# A minibinder against a Streptomyces HD domain-containing protein

The starting design is a 69-residue minibinder that lays two helices against an HD domain-containing protein from Streptomyces.

Target sequence: MELRSAEELMDLLYACPPDARAHALRTAALLRRRHPADKELQVAGLVHGIGRLLRPGGVDGAADPAADAVRALLGERVSRLLRQHAAPADGRLSEEDALSLRQAAEEARAAGFDAGVLEDWRTVLELVAAGNYRLRTVD

Starting design: MDEKLRAIRLALLKIFRREGRADRARRVRLFEIIDRGDFPAFLEALEEFLSENPPDFDEDIEAIRRAIQ

Here is the predicted structure of the unmutated complex.
């Protein structure tokens, strides 16, 4: 399912079970604290778990459903981050941002803090999507 | 995730993509009812949602009916 708008992405995130949605919010919040200027990384944290809803067994055993779903809307970097954070632990260490995403997601799994509500992220999602749209149309 | 609930959630997303007019609060309410597991309330809410834009045939609505059976 290829996402067409930030509104569709919000619907997809609301479609996730409450515990998965809370985990996504915590992951994004951790990345915002650690990397406040990197909105693409924060959004990657917010959406990293949507693949379980889209393809429950993973057709190819990777996070490709999430990466494929967001590529057109959120751009190649967010898509790449989603694929790489699911790679085996002995994967490349040159992708520090993907490691940051993976570490935040694992820490968020054990966390119990209240990371707020999904609607607080709408503007950030729209900004990342708008930035990606401009890049695609400038060529 | 319960495979029936996953199928219902995915079918709802496909319906929302085609409809495009319902506000977010109404769409979120359908997911919230599913999260509670209140299937009688969900079917009532879905029927009300669809009555504003009744489809001729909809594979996603049929998938929801099968999943709830």

On the binder's helix 1, Arg6 and Arg9 hydrogen-bond to the target's backbone, Leu13 rests on target Asp11, Leu12 and Ala15, and Arg17 pairs with target Glu8. On helix 2, Arg24 and Arg27 form salt bridges with target Glu7 and Asp11, while Val28 and Phe31 lie against target Tyr14.

All structures and binding effects here come from computation, not from measurement. Each trial mutates the parent, meaning the best design so far.

## The two contact helices

Is Ala7Leu + Arg27Lys predicted to enhance affinity, reduce it or leave it alone? Binder Ala7 has no lasting target contact, while Arg27 bridges to target Glu7 and Asp11.

The pair is predicted to enhance affinity, and both mutations enter the parent. Lys27 keeps both salt bridges, and Leu7 stays off the target. Elsewhere, among other small shifts, binder Leu13 reaches target Met1 and binder Arg24 reaches target Tyr14. The contacts offer no clear explanation, and neither mutation can be credited alone.

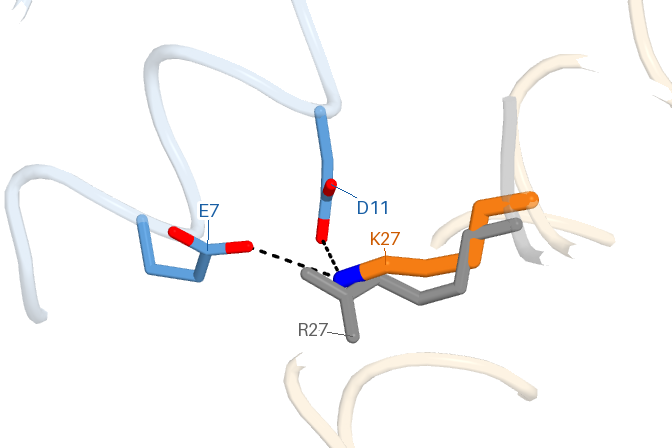
Arg27Lys beside target Glu7 and Asp11, with the old side chain in gray, the new one in orange and target residues in blue. These views use one predicted model apiece and draw its polar contacts as dashes; a bond that most other predictions lack is treated as absent in the text.

How does Leu10Lys + Leu13Met compare with the parent? Binder Leu10 only grazes target Leu53 and Leu54, whereas Leu13 nestles among target Met1, Asp11, Leu12 and Ala15.

It probably underperforms by a wide margin, and is dropped. No reliable bound arrangement emerges. A charge beside two target leucines may be costly, or methionine may fit less well than branched leucine; the trial cannot separate the two.

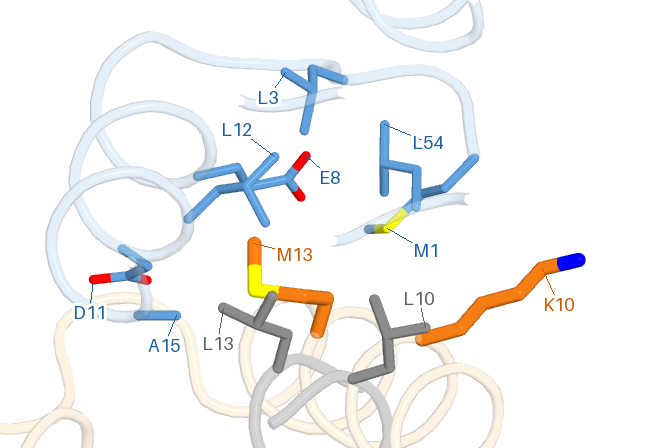
Leu10Lys + Leu13Met, with target residues including Asp11, Leu12, Ala15 and Leu54.

If the parent acquires Arg17Lys, which way does binding move? Binder Arg17 hydrogen-bonds to the backbone of target Glu2, pairs with Glu8 and lies against the like-charged Arg4.

Probably nowhere: predicted binding stays flat, and the parent stands. Lys17 keeps the bond to target Glu2 and adds a backbone hydrogen bond with Arg4, but touches Glu8 without a salt bridge. The gains and losses may cancel.

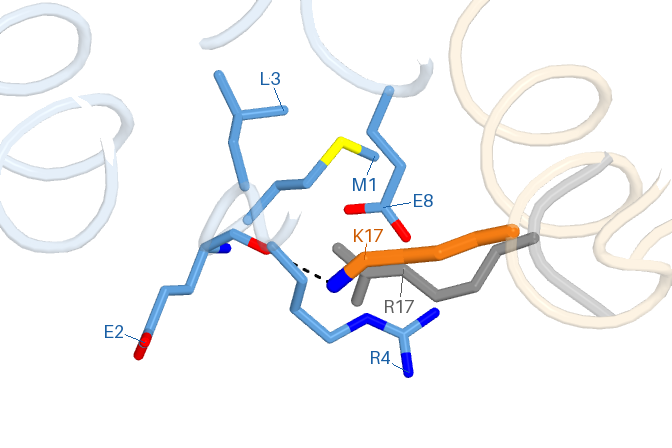
Arg17Lys near target Glu2, Arg4 and Glu8.

Is Arg9Lys an upgrade or a downgrade? Binder Arg9 hydrogen-bonds to the backbone of target Ala15 and leans on Leu53.

It is a predicted upgrade, and is carried forward. Lys9 retains both contacts and also packs against target Ala15, although binder Leu13 loses that residue and binder Asp35 loses its packing on target Pro18. Lysine's smaller tip may settle more closely here while still donating a hydrogen bond.

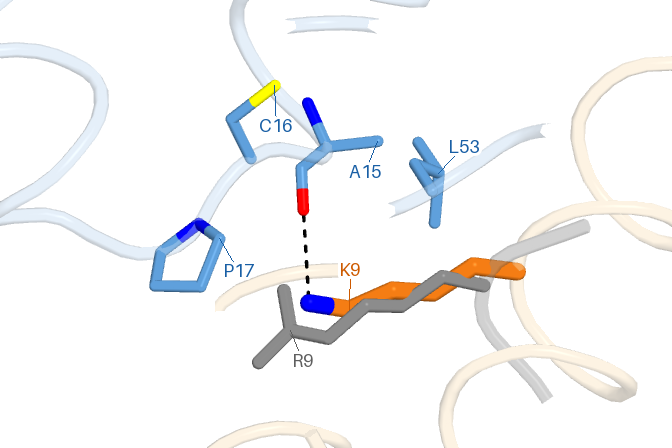
Arg9Lys with target Ala15, Cys16, Pro17 and Leu53.

## Helix 2 and the target's acidic patch

Does Arg24Asn raise binding? Binder Arg24 forms salt bridges with target Glu7 and Asp11 and lies across Met10 and Tyr14, close to Arg122.

It doesn't; predicted binding falls sharply, and the parent is kept. The binder docks differently, with Asn24 against target Pro17. Short, neutral asparagine presumably cannot replace a long, positive side chain reaching toward the target's acidic residues.

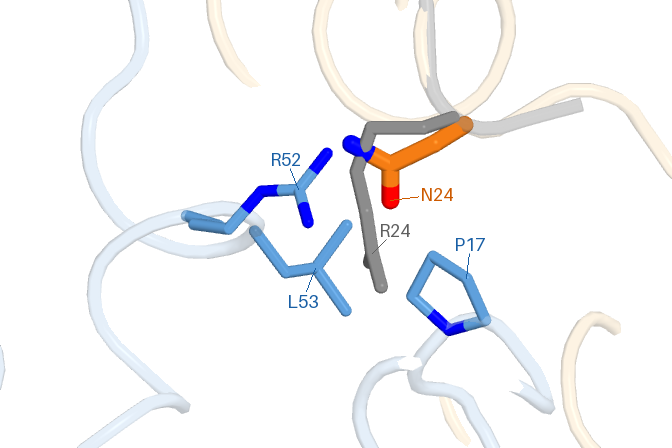
Arg24Asn, with target Pro17, Arg52 and Leu53.

What's the verdict on Phe31Tyr? The ring of binder Phe31 covers target Tyr14 and Ala15.

Indifferent: computed binding shows no real change, so Phe31 stays. Tyr31 preserves the packing and hydrogen-bonds to the backbone of target Asp11. Binder Glu3 also bonds to the backbone of target Gly57, and binder Phe16 meets target Asp11. New hydrogen bonds may merely repay the cost of taking polar groups out of water.

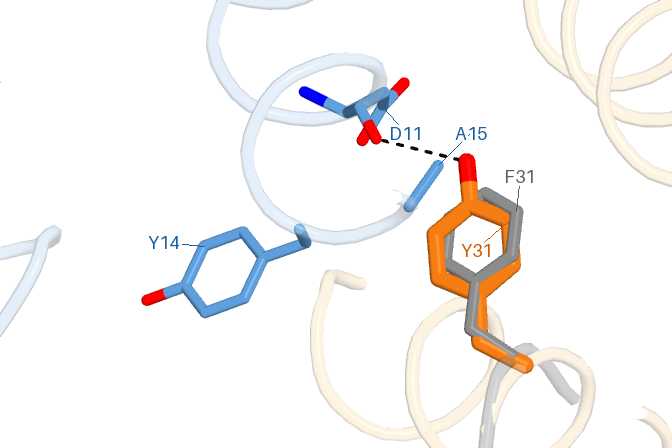
Phe31Tyr beside target Asp11, Tyr14 and Ala15.

## The binder's N-terminal end

Would you class Arg6Gln as affinity-enhancing, affinity-reducing or neutral? Binder Arg6 hydrogen-bonds to the backbone of target Leu53 and stretches along Leu53 and Pro56.

It is affinity-reducing in the prediction, and is not kept. Gln6 still touches target Leu53 but loses the hydrogen bond and Pro56, and binder Met1 comes off the target too. Glutamine is probably too short to do arginine's job.

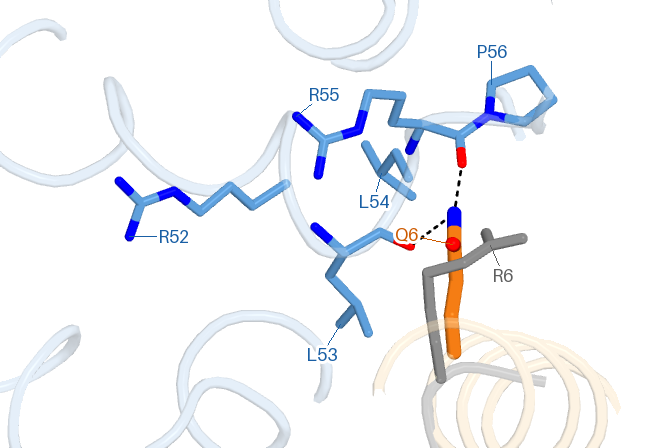
Arg6Gln alongside the target stretch from Arg52 to Pro56.

How does Leu5Lys + Phe42Ala measure up to the parent? Neither binder residue, on helices 1 and 3 respectively, stays in touch with the target.

It is predicted to match the parent, which remains unchanged. Lys5 and Ala42 make no lasting target contact either, which likely explains why such different side chains matter so little.

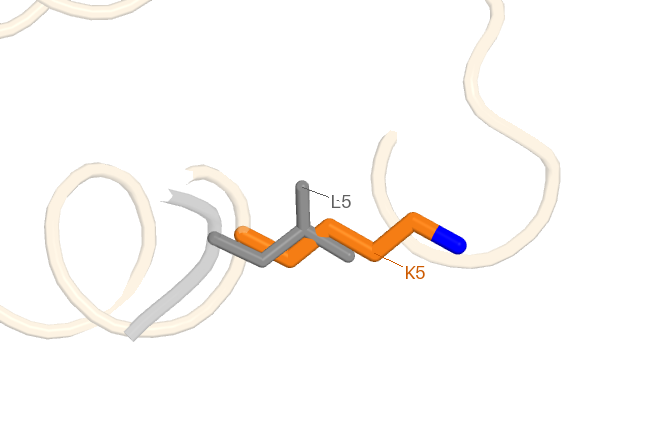
Leu5Lys, with no target residue near enough to be drawn.

Where would binding go with Met1Ser + Arg21Lys? Binder Met1 rests on target Pro17 and Leu53, while binder Arg21 sits in a loop with no regular target partner.

It is expected to stay level, and neither mutation is adopted here. Neither Ser1 nor Lys21 engages the target, so the methionine's packing appears dispensable, as it often is at a flexible chain end.

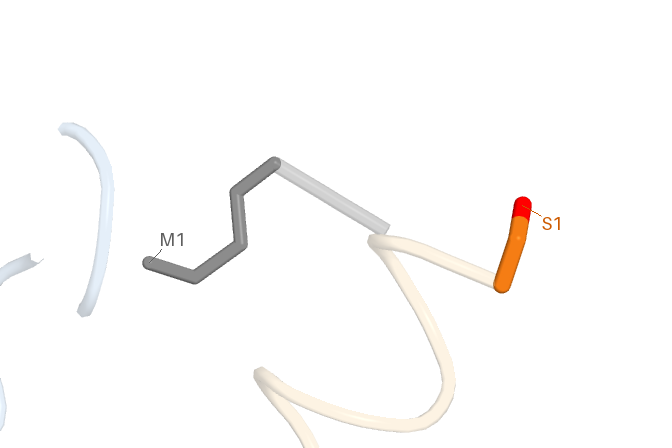
Met1Ser, with no target residue within drawing range.

## Along the target's N-terminal stretch

Is Leu10Tyr + Arg17Glu a step up or a step down? Binder Leu10 touches target Leu54, and binder Arg17 engages the backbone of target Glu2 and the charge of Glu8, beside Arg4.

Neither; it is a predicted sideways move, and the parent stands. Tyr10 touches target Met1 as well as Leu54. Glu17 pairs with target Arg4, but loses the Glu2 bond and sits near the like-charged Glu8. Because the target offers both charges here, reversal may just exchange one attraction and one repulsion for another.

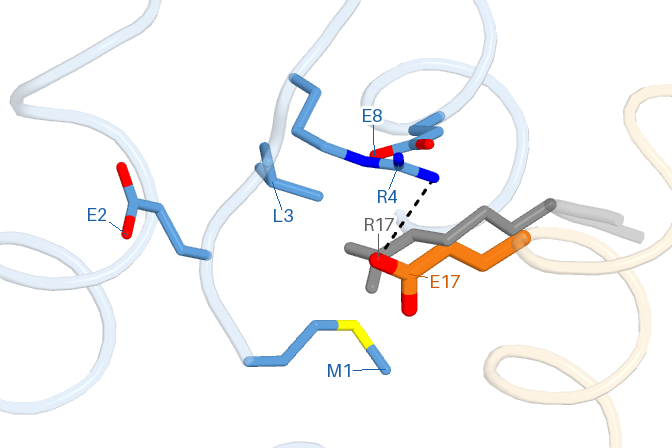
Arg17Glu with target Glu2, Arg4 and Glu8.

Does Leu13Pro + Arg17Lys improve binding? Binder Leu13 contacts target Met1, Asp11 and Leu12, and binder Arg17 contacts target Glu2, Arg4 and Glu8.

No; modelled binding is far lower, and the pair is discarded. The binder shifts to another position, with Pro13 on target Leu12 and Leu53, and Lys17 on target Tyr14 and Ala15. Since Arg17Lys alone is neutral on an earlier parent, suspicion falls on proline, which lacks a backbone NH and tends to break helices.

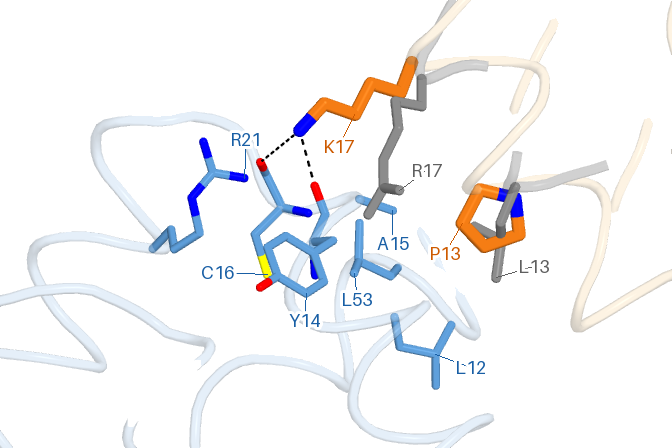
Leu13Pro + Arg17Lys, with target residues including Leu12, Tyr14, Ala15 and Leu53.

How should Leu10Ile + Arg24Lys be judged? Binder Leu10 meets target Leu54, while binder Arg24 bridges to target Glu7 and Asp11 and covers Met10 and Tyr14.

The prediction is indifferent, so the parent is retained. Ile10 touches target Leu53 and Leu54. Lys24 keeps target Tyr14 and trades the old salt bridges for one with Glu119. This suggests that a long, positive side chain here can use alternative acidic partners.

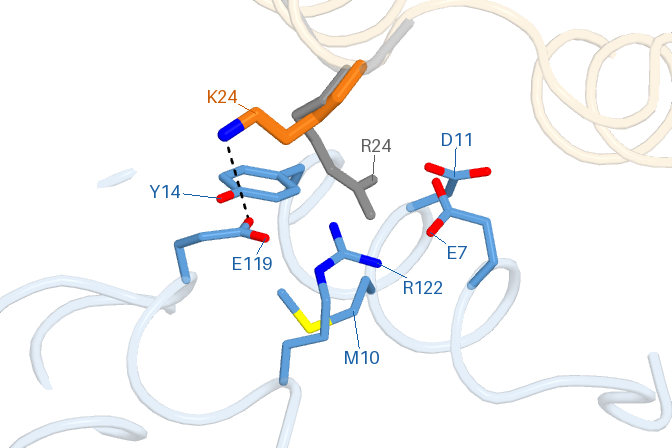
Arg24Lys among target Glu7, Asp11, Tyr14 and Glu119.

Does Met1Ser + Arg17Lys + Val28Asn count as enhancing, reducing or neutral for affinity? Binder Met1 lies on target Pro17 and Leu53, Arg17 on target Glu2, Arg4 and Glu8, and Val28 on target Tyr14.

It is computed to be enhancing, and all three mutations join the parent. Ser1 leaves the target, Lys17 keeps the target Glu2 hydrogen bond and Glu8 salt bridge, and Asn28 still meets target Tyr14. Binder Phe16 and Arg24 gain packing on target Asp11, binder Leu13 swaps target Met1 for Ala15, and binder Lys27 loses its bridge to target Glu7. A snugger seat around target Asp11 may be the reason. Only Val28Asn is new to the trials, but it is not tested alone, so the gain belongs to the combination.

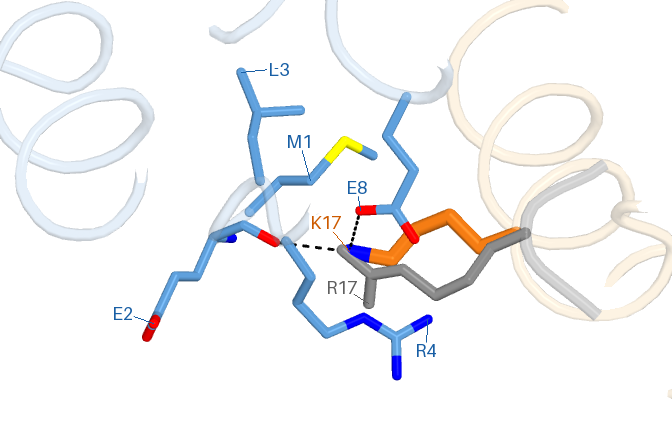
Arg17Lys next to target Glu2, Arg4 and Glu8.

## From target Glu8 to Ala15

How does Arg24Lys + Lys27Ala + Asp35Arg perform against the parent? Binder Arg24 pairs with target Glu7 and Asp11, Lys27 pairs with target Asp11, and Asp35 just brushes target Pro18.

It is predicted to fall far short and is set aside, with no dependable docking to inspect. Arg24Lys is tolerated earlier with Lys27 present, so changing both may leave target Asp11 without a partner. The charge reversal at binder position 35 could also contribute.

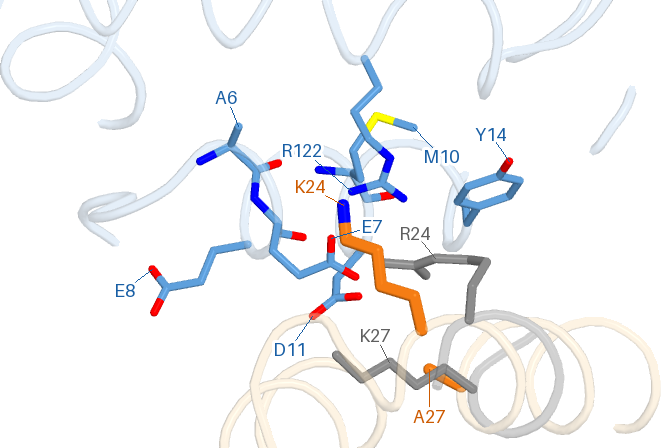
Arg24Lys + Lys27Ala, with target residues including Glu7, Met10, Asp11 and Tyr14.

Suppose the parent takes on Phe16His + Lys27Pro: which way does binding go? Binder Phe16 and Lys27 both press against target Asp11, the lysine through a salt bridge as well.

Steeply downward, according to the prediction, and the parent stays. The variant finds no convincing placement. Proline removes a charge and probably distorts helix 2, though histidine's share of the loss is unknown.

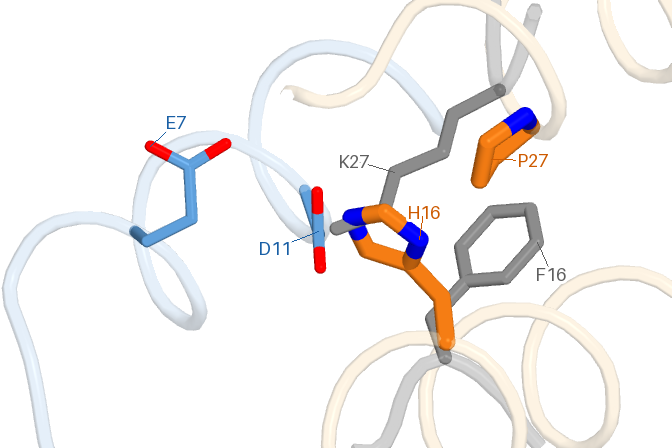
Phe16His + Lys27Pro near target Glu7 and Asp11.

Does Lys17Arg + Asn53Lys upgrade or downgrade the design? Binder Lys17 bonds to target Glu2 and Glu8, while binder Asn53 lies in a loop with no lasting target contact.

It does neither in the prediction, and is not carried forward. Arg17 makes the same hydrogen bond and salt bridge, and binder Lys53 stays clear of the target. The two positive residues seem largely interchangeable at position 17.

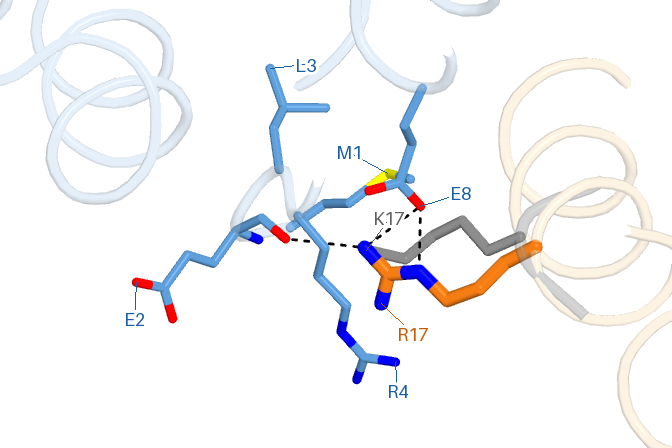
Lys17Arg beside target Glu2, Arg4 and Glu8.

What's the verdict on Leu13Thr + Asn28Leu + Phe31Ala? Binder Leu13 sits on target Asp11, Leu12 and Ala15, Asn28 on target Tyr14, and Phe31 on target Tyr14 and Ala15.

Unfavorable: predicted binding is much weaker, and the variant is dropped. No trustworthy complex is modelled. Shrinking Leu13 and Phe31 plausibly strips nonpolar packing from both helices, although no single mutation can be blamed.

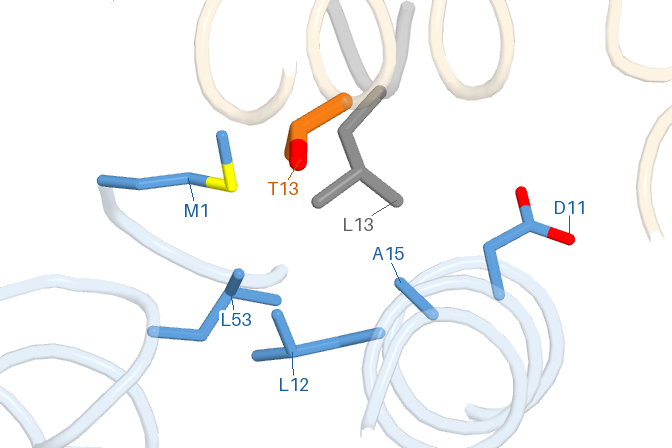
Leu13Thr with target Asp11, Leu12, Ala15 and Leu53.

Does Lys9Glu raise binding? Binder Lys9 hydrogen-bonds to the backbone of target Ala15 and fits against Ala15 and Leu53.

It doesn't; it greatly lowers predicted binding, so Lys9 remains. The binder can no longer be placed with confidence. Glutamate's carboxylate cannot donate a hydrogen bond to a backbone carbonyl, and is probably repelled by the oxygen that lysine or arginine can engage.

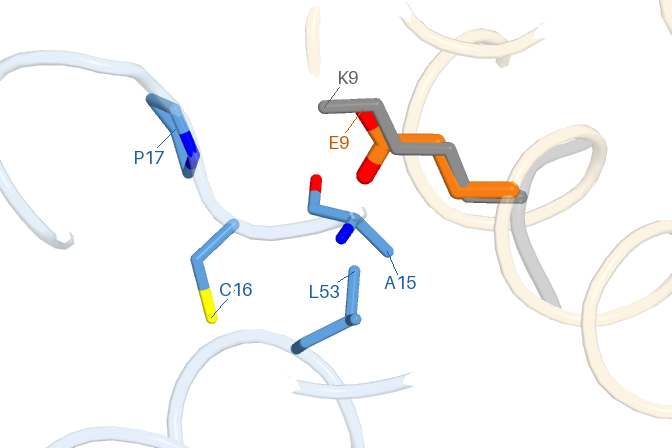
Lys9Glu with target Ala15, Cys16, Pro17 and Leu53.

## The whole interface

The best design is the start plus Met1Ser + Ala7Leu + Arg9Lys + Arg17Lys + Arg27Lys + Val28Asn. It is predicted to bind far better than the starting design, and its interface is modelled with confidence.

Final design: SDEKLRLIKLALLKIFKREGRADRARKNRLFEIIDRGDFPAFLEALEEFLSENPPDFDEDIEAIRRAIQ

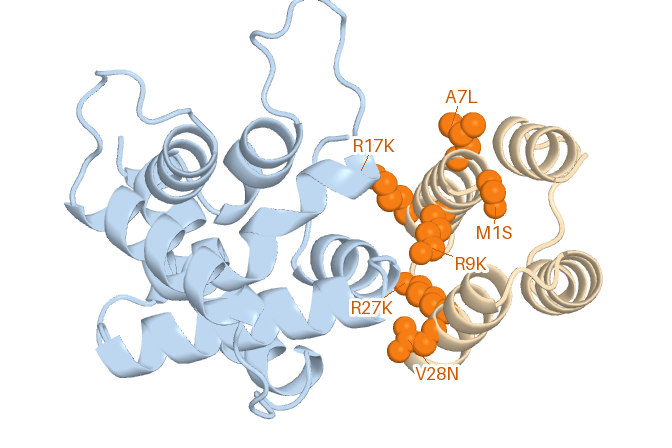
The whole final complex, with the target in pale blue, the binder in pale orange and side chains that differ from the start as orange spheres.

The predictions favor long, positive side chains at three binder positions tested by single mutations. Arg6 bonds to the backbone of target Leu53 and Arg55. Position 9 bonds to the backbone of target Ala15, with lysine preferred to arginine. Position 24 reaches the target's acidic patch, where arginine serves and lysine appears acceptable with Lys27 alongside.

Combined mutations suggest, less directly, keeping Lys27 against target Asp11, leucine at binder position 13, and an aromatic ring at 31 over target Tyr14 and Ala15. There is more freedom at binder position 17, which accepts either charge in the variants tried, and at 10, which takes leucine, isoleucine or tyrosine.

The predictions disfavor a negative charge at binder position 9, shorter neutral residues at 6 or 24, and proline in either contact helix. They also argue against pairing Lys10 with Met13, and against paring down the nonpolar side chains at 13 and 31 together.